# Interface mutations in a minibinder against a DUF4160 domain-containing protein

The binder covered a surface made of an exposed strand edge, its flanking loops and a neighbouring helix on the target, a DUF4160 domain-containing protein from Alphaproteobacteria. All structures and changes in binding were computed by a model, not measured.

Target sequence: MPTVLTIRNIRVAIYTNDHPPPHVHALKGNQAEARFKLNCPEGPVELWDHEGFRLSELNEISAAITDHLGDICRKWREIHG

Starting binder, 87 residues: GSIELLSIEKEGDSVKVTFRKSENVIFRMDAYKFMEAIADKPKNEDDVARFISDPEKAIEILKEMGLSEEEARELVKIAKKIVEMYL

Backbone model:
Amino acid sequence: MPTVLTIRNIRVAIYTNDHPPPHVHALKGNQAEARFKLNCPEGPVELWDHEGFRLSELNEISAAITDHLGDICRKWREIHG
Amino acid sequence: GSIELLSIEKEGDSVKVTFRKSENVIFRMDAYKFMEAIADKPKNEDDVARFISDPEKAIEILKEMGLSEEEARELVKIAKKIVEMYL
Repeated sequence: MPTVLTIRNIRVAIYTNDHPPPHVHALKGNQAEARFKLNCPEGPVELWDHEGFRLSELNEISAAITDHLGDICRKWREIHG
Repeated sequence: GSIELLSIEKEGDSVKVTFRKSENVIFRMDAYKFMEAIADKPKNEDDVARFISDPEKAIEILKEMGLSEEEARELVKIAKKIVEMYL
């Protein structure tokens, strides 16, 4: 389960046993989880499901994913393509 | 960036709200999770109704959560529309 970003105690990862379309999981321990579709290569980054995150945290995660979208999309292809 | 409402749609027994959070970011979530997020943990529908009836107070709360005034005003508009459609 490769980590592509870390934001304090929030880990963003690509699950190796997942399926298209390209997406990542954001995890805050066992307290919160969210799924973001990447819409590679150019976005938009889409929040599709979440539990336990505050709005401010979702904003921060989505901004970080957007800032690194090219690298994350390349990593997704390396793992799944 | 400005928040833009894209849709409010029924999907089975749930209602989904979709909005553009910024130029390259879209948020989609259950309407009740949206209302929980903006009304700061409401305990019932009456708490949501009271929160929405005082939009300046709602905006203040959202700004304390780190949102701009413009973003806060757009989120309150979305919340009022959800209440109107389902209350």

In the starting model, the binder's third strand and the loop before it ran along the target's strand, forming backbone hydrogen bonds with target V45 and L47. Binder side chains also reached the target helix between L55 and S62. The starting design served as the initial running best.

## 1. R to E at position 28

Changing R to E at position 28 was predicted to weaken binding. On the binder's third strand, R28 had rested against target W48. Glutamate kept the backbone hydrogen bond to target L47 but lost the W48 contact and brought a negative charge close to target E46. Both lost packing and repulsion may have contributed.

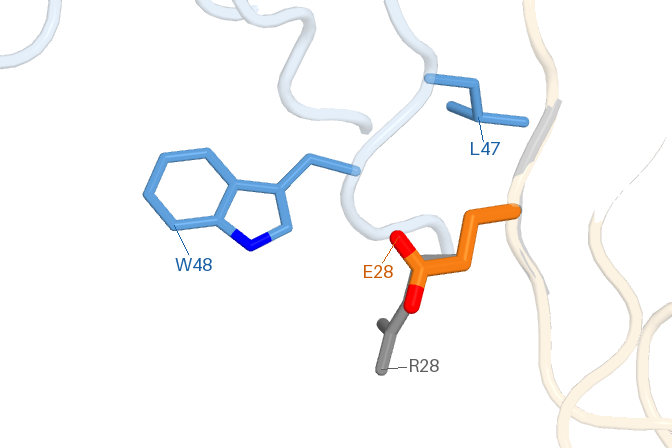
R to E at position 28 near target L47 and W48, with the old side chain gray, the new one orange and target residues blue. Throughout, dashed lines are the polar contacts of just the one model drawn; some don't hold up in repeat predictions, and the text doesn't count them.

## 2. N to D at position 24, L to K at position 75

Together, N to D at position 24 and L to K at position 75 were predicted to weaken binding greatly. Binder loop residue N24 had touched target P44 and hydrogen-bonded to the backbone of E42 and V45, while L75, in the binder's fourth helix, only grazed target L55. The variant could not be placed reliably. Aspartate lacks asparagine's side-chain hydrogen-bond donor and would add negative charge near target E42, a plausible cause that this pair did not isolate.

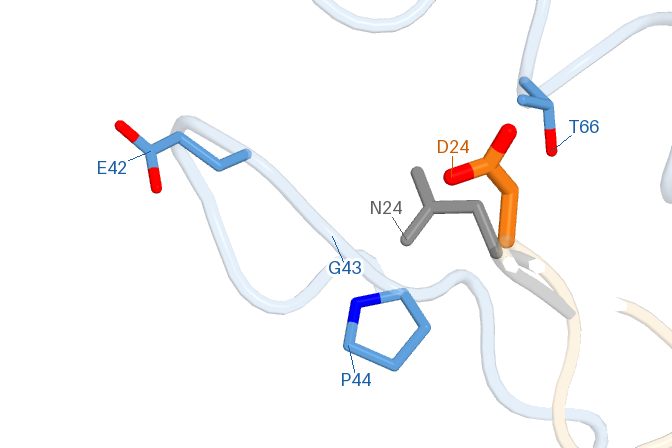
N to D at position 24, with target E42, G43, P44 and T66.

## 3. K to M at position 21, R to E at position 28

Combining K to M at position 21 with R to E at position 28 left predicted binding about the same. M21, on the binder's second strand, touched target N59 as lysine had. Binder E28 again lacked the contact with target W48, but this time showed no close approach to E46.

Elsewhere, binder I38 and M65 gained contacts with target L55 and R54, respectively, binder I26 lost target E46, and binder E36 neared the like-charged target E51. Comparison with trial 1 suggested that methionine offset the cost of glutamate. Neither mutation was retained.

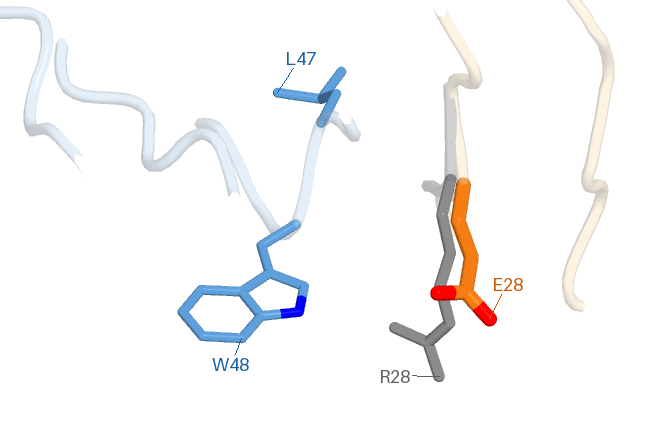
R to E at position 28, with target L47 and W48.

## 4. N to G at position 24, M to K at position 85

The pairing of N to G at position 24 with M to K at position 85 was predicted to weaken binding. Glycine lost the hydrogen bonds to target E42 and V45 and only brushed P44. Binder I26 and R28 also lost their packing against target P44 and W48, respectively. Position 85, in the binder's fourth helix, made no lasting target contact in either form, so a loosened loop at position 24 was the likelier explanation.

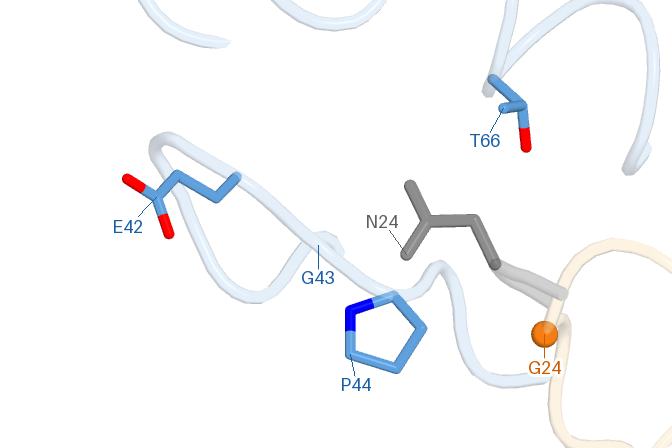
N to G at position 24, with target E42, G43, P44 and T66.

## 5. I to E at position 26

Replacing I with E at position 26 was predicted to weaken binding sharply. Binder I26 had been central to the strand pairing, with its backbone bonded to target V45 and L47 and its side chain lying against P44 and E46. No dependable bound arrangement emerged for the variant. Glutamate probably suited this site poorly because it replaced a nonpolar, strand-favoring residue with a negative charge beside target E46.

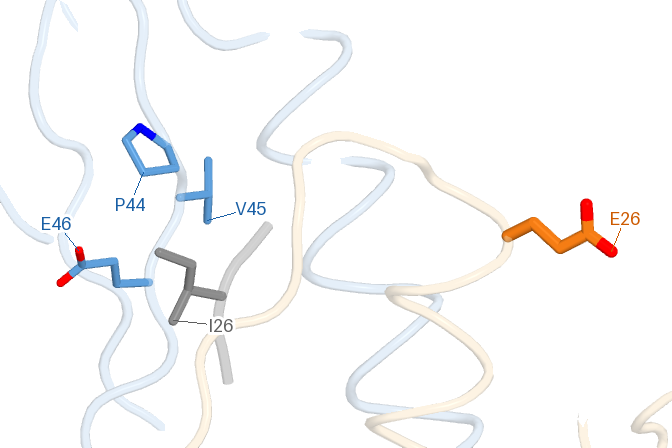
I to E at position 26, overlaid on the earlier design's pose, with target P44, V45 and E46.

## 6. M to Q at position 65

Predicted binding was essentially unchanged by M to Q at position 65. Methionine, in the binder's third helix, had leaned on target L55, whereas glutamine made only glancing contact with R54, L55 and S56. The methionine contact therefore appeared dispensable, and the running best stayed as it was.

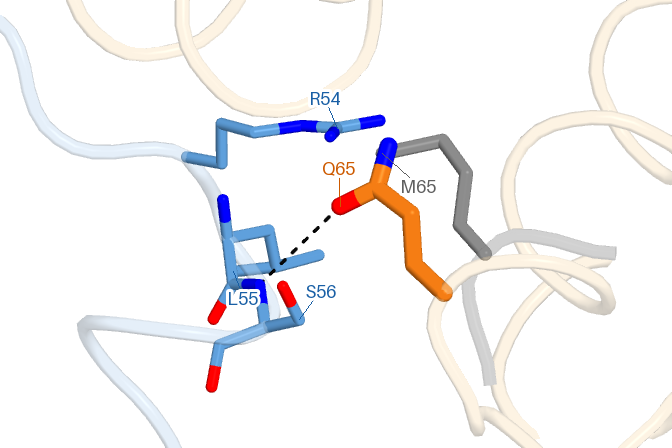
M to Q at position 65, with target R54, L55 and S56.

## 7. N to L at position 24, F to V at position 27

Introducing N to L at position 24 and F to V at position 27 was predicted to weaken binding severely. F27, on the binder's third strand, had nestled among target L47, L55, L58 and S62. The variant's placement was uncertain. Valine would fill less of that largely nonpolar site, and leucine at position 24 cannot form side-chain hydrogen bonds, so either mutation could have been responsible.

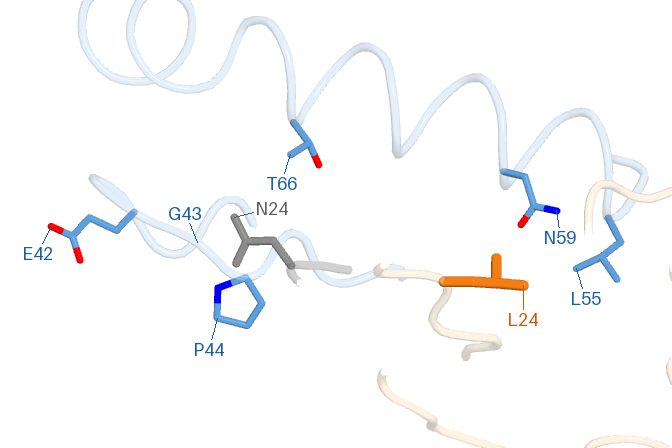
N to L at position 24, overlaid on the earlier design's pose, with target residues including E42, G43 and P44.

## 8. F to T at position 27

On its own, F to T at position 27 was predicted to weaken binding greatly. The model again found no reliable complex, now after a change at this position alone. Small, polar threonine presumably could not replace the ring that had bridged the leucines of the target's strand and helix.

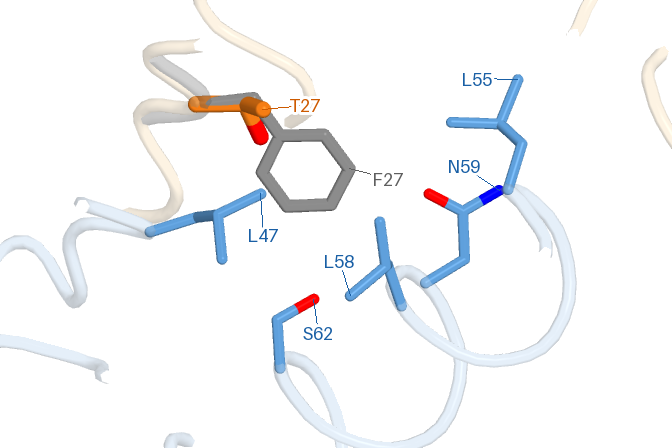
F to T at position 27, overlaid on the earlier design's pose, with target L47, L55, L58, N59 and S62.

## 9. R to H at position 28

Exchanging R for H at position 28 made little difference to predicted binding. Histidine kept the backbone bond to target L47 and traded contact with W48 for packing and a hydrogen bond with E46, while binder F27 lost touch with target L55. Arginine thus seemed replaceable by a side chain compatible with the nearby acid. The mutation was not carried forward.

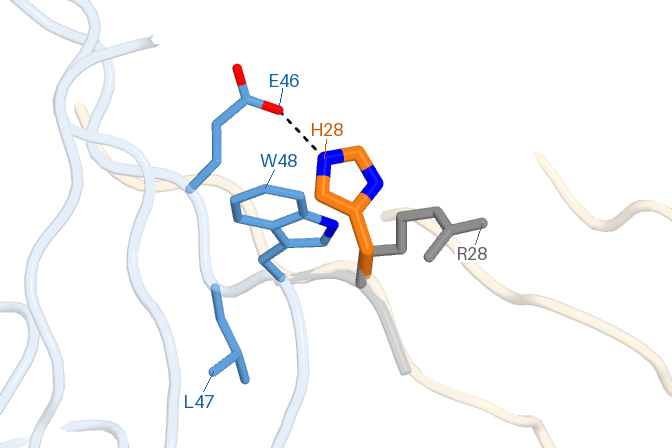
R to H at position 28, with target E46, L47 and W48.

## 10. F to G at position 27, M to D at position 65

A large weakening of binding was predicted for F to G at position 27 with M to D at position 65. The binder could not be positioned with confidence. Glycine removed the aromatic side chain entirely, and aspartate would put a charge near nonpolar target L55. Given trial 8, losing the ring may have been enough.

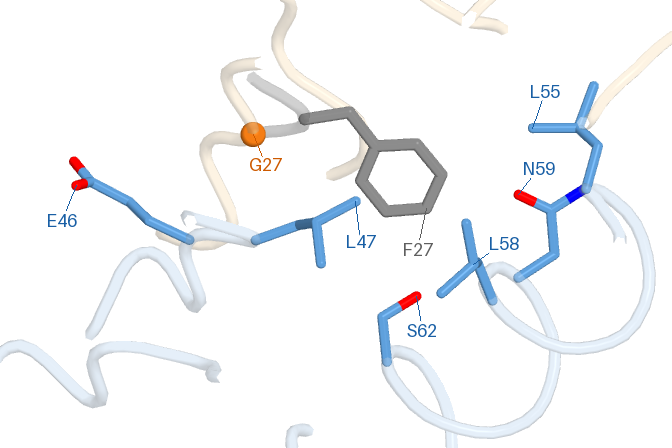
F to G at position 27, overlaid on the earlier design's pose, with target residues including L47, L55, L58 and S62.

## 11. I to M at position 26, K to E at position 33

The mutations I to M at position 26 and K to E at position 33 were predicted to weaken binding. Methionine preserved the strand pairing and the contact with target P44 but lost E46. In the binder's first helix, K33 had formed a salt bridge with target E51, whereas glutamate lay against target H50. The charge reversal was a likely cost, although the two effects were not separated.

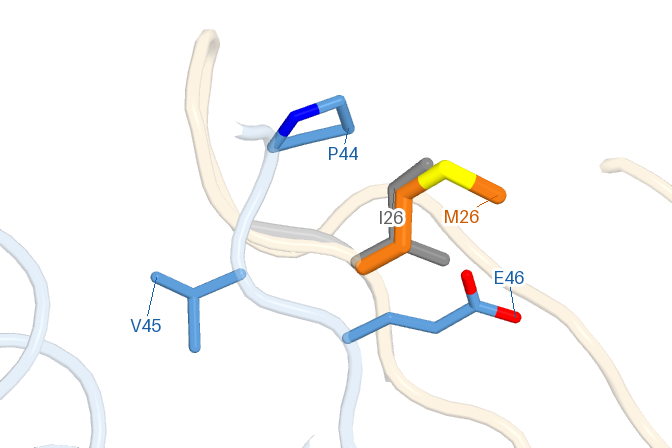
I to M at position 26, with target P44, V45 and E46.

## 12. K to M at position 21, L to F at position 67

Together, K to M at position 21 and L to F at position 67 were predicted to strengthen binding. Binder M21 maintained contact with target N59. Binder loop residue L67 had only skimmed target L55 and N59, but the larger phenylalanine settled against L55, S56 and N59. Binder L75 also closed in on target L55. Fuller coverage of the helix may explain the gain, though trial 3 suggested that methionine could contribute too. This variant became the running best.

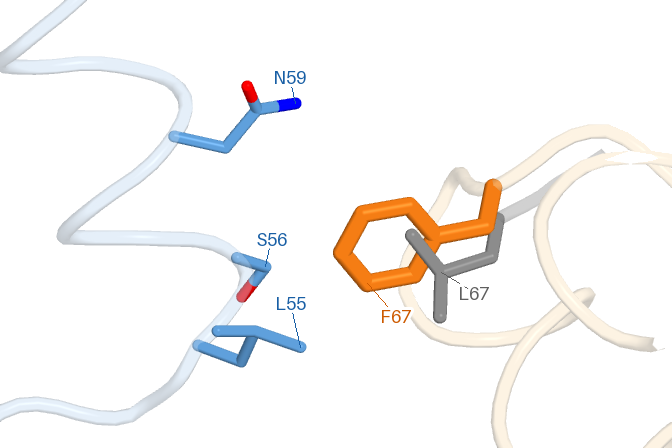
L to F at position 67, with target L55, S56 and N59.

## 13. L to W at position 75

With L to W at position 75, predicted binding stayed about level. Tryptophan touched target L55 as leucine had, and binder I38 and M65 joined it there. Binder F67 lost target N59, while binder K33 exchanged packing against target H50 for a backbone hydrogen bond. The extra bulk appeared to rearrange contacts without net benefit, and L75 was kept.

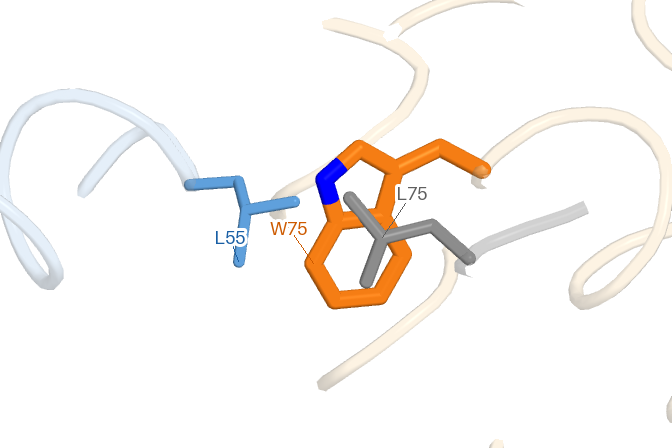
L to W at position 75, with target L55.

## 14. M to A at position 21, D to E at position 40

Changing M to A at position 21 and D to E at position 40 was predicted to weaken binding. Alanine scarcely reached target N59, and binder F27 also lost a contact with that residue. Binder loop residue D40 had lightly touched target R54, while glutamate made no persistent contact. The result was consistent with a need for a long side chain at position 21, but position 40 could not be excluded.

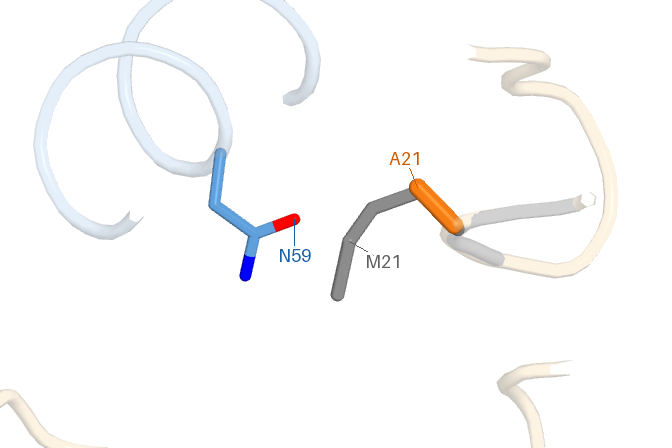
M to A at position 21, with target N59.

## 15. A to L at position 37

The mutation A to L at position 37 was predicted to strengthen binding. Alanine, in the binder's first helix, had contacted only target L55, whereas leucine reached H50, R54, L55 and L58. Filling this space apparently outweighed the contacts lost between binder F27 and target N59, and between binder M65 and F67 and target S56. L37 joined M21 and F67 in the running best.

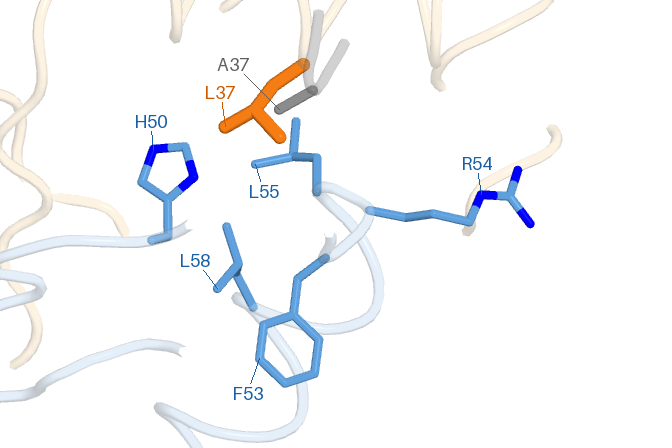
A to L at position 37, with target H50, F53, R54, L55 and L58.

## 16. F to Y at position 27, L to R at position 75

Binding was predicted to weaken sharply with F to Y at position 27 and L to R at position 75. No trustworthy placement was obtained. Tyrosine would push a hydroxyl group among the target leucines around binder F27, and arginine would add a charge where binder L75 had grazed target L55. Either could have disturbed nonpolar packing.

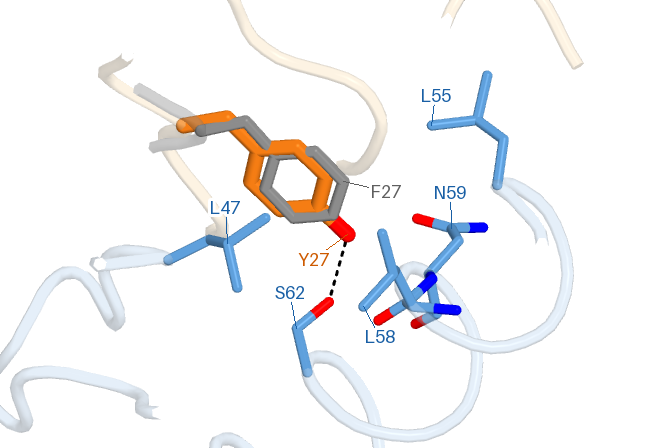
F to Y at position 27, overlaid on the earlier design's pose, with target L47, L55, L58, N59 and S62.

## 17. L to E at position 37, F to D at position 67

Combining L to E at position 37 with F to D at position 67 was predicted to weaken binding greatly. Binder E37 still touched target R54 and L55, adding a salt bridge to the former and a hydrogen bond to the latter's backbone, but lost H50 and L58. Binder D67 had no stable target contact, although binder L75 regained its packing against target L55. The new polar bonds apparently could not repay the nonpolar packing lost across the two positions.

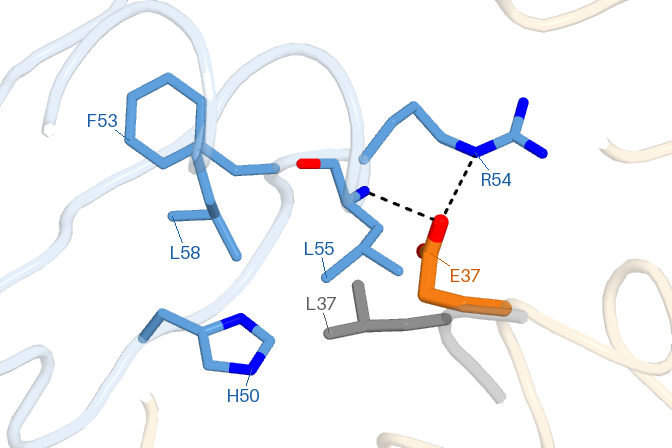
L to E at position 37, with target H50, F53, R54, L55 and L58.

## Final design and target preferences

The best design came from trial 15 and carried K to M at position 21, A to L at position 37 and L to F at position 67. It was predicted to bind far more strongly than the start, with a confidently modelled interface.

Final sequence: GSIELLSIEKEGDSVKVTFRMSENVIFRMDAYKFMELIADKPKNEDDVARFISDPEKAIEILKEMGFSEEEARELVKIAKKIVEMYL

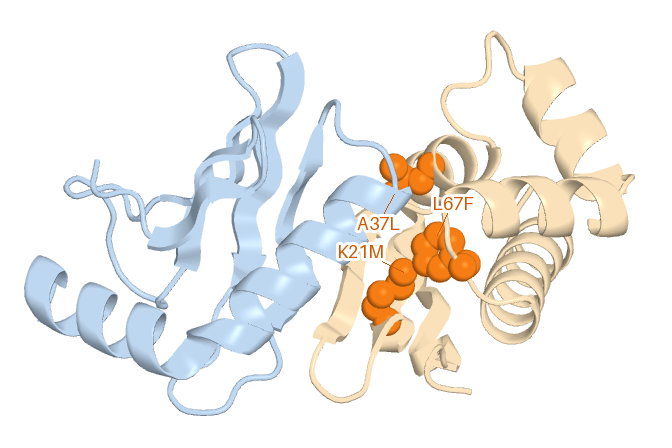
The final complex, with the target pale blue, the binder pale orange and side chains that differ from the start as orange spheres.

The predictions favored a binder strand paired with target V45 and L47, supported by hydrogen-bonding asparagine at binder position 24, nonpolar isoleucine at 26 and phenylalanine at 27. Along the target helix, they favored substantial nonpolar side chains: leucine at binder position 37 and, as a pair, methionine at 21 and phenylalanine at 67. Binder K33 and D40 supplied complementary charges to target E51 and R54, while binder positions 28, 65 and 75 tolerated histidine, glutamine and tryptophan, respectively.

The predictions disfavored acidic residues at binder positions 26 and 28, near target E46, and every variant that replaced binder N24 or F27. They also argued against trading nonpolar packing around target L55 and L58 for charged side chains, even when a new salt bridge formed.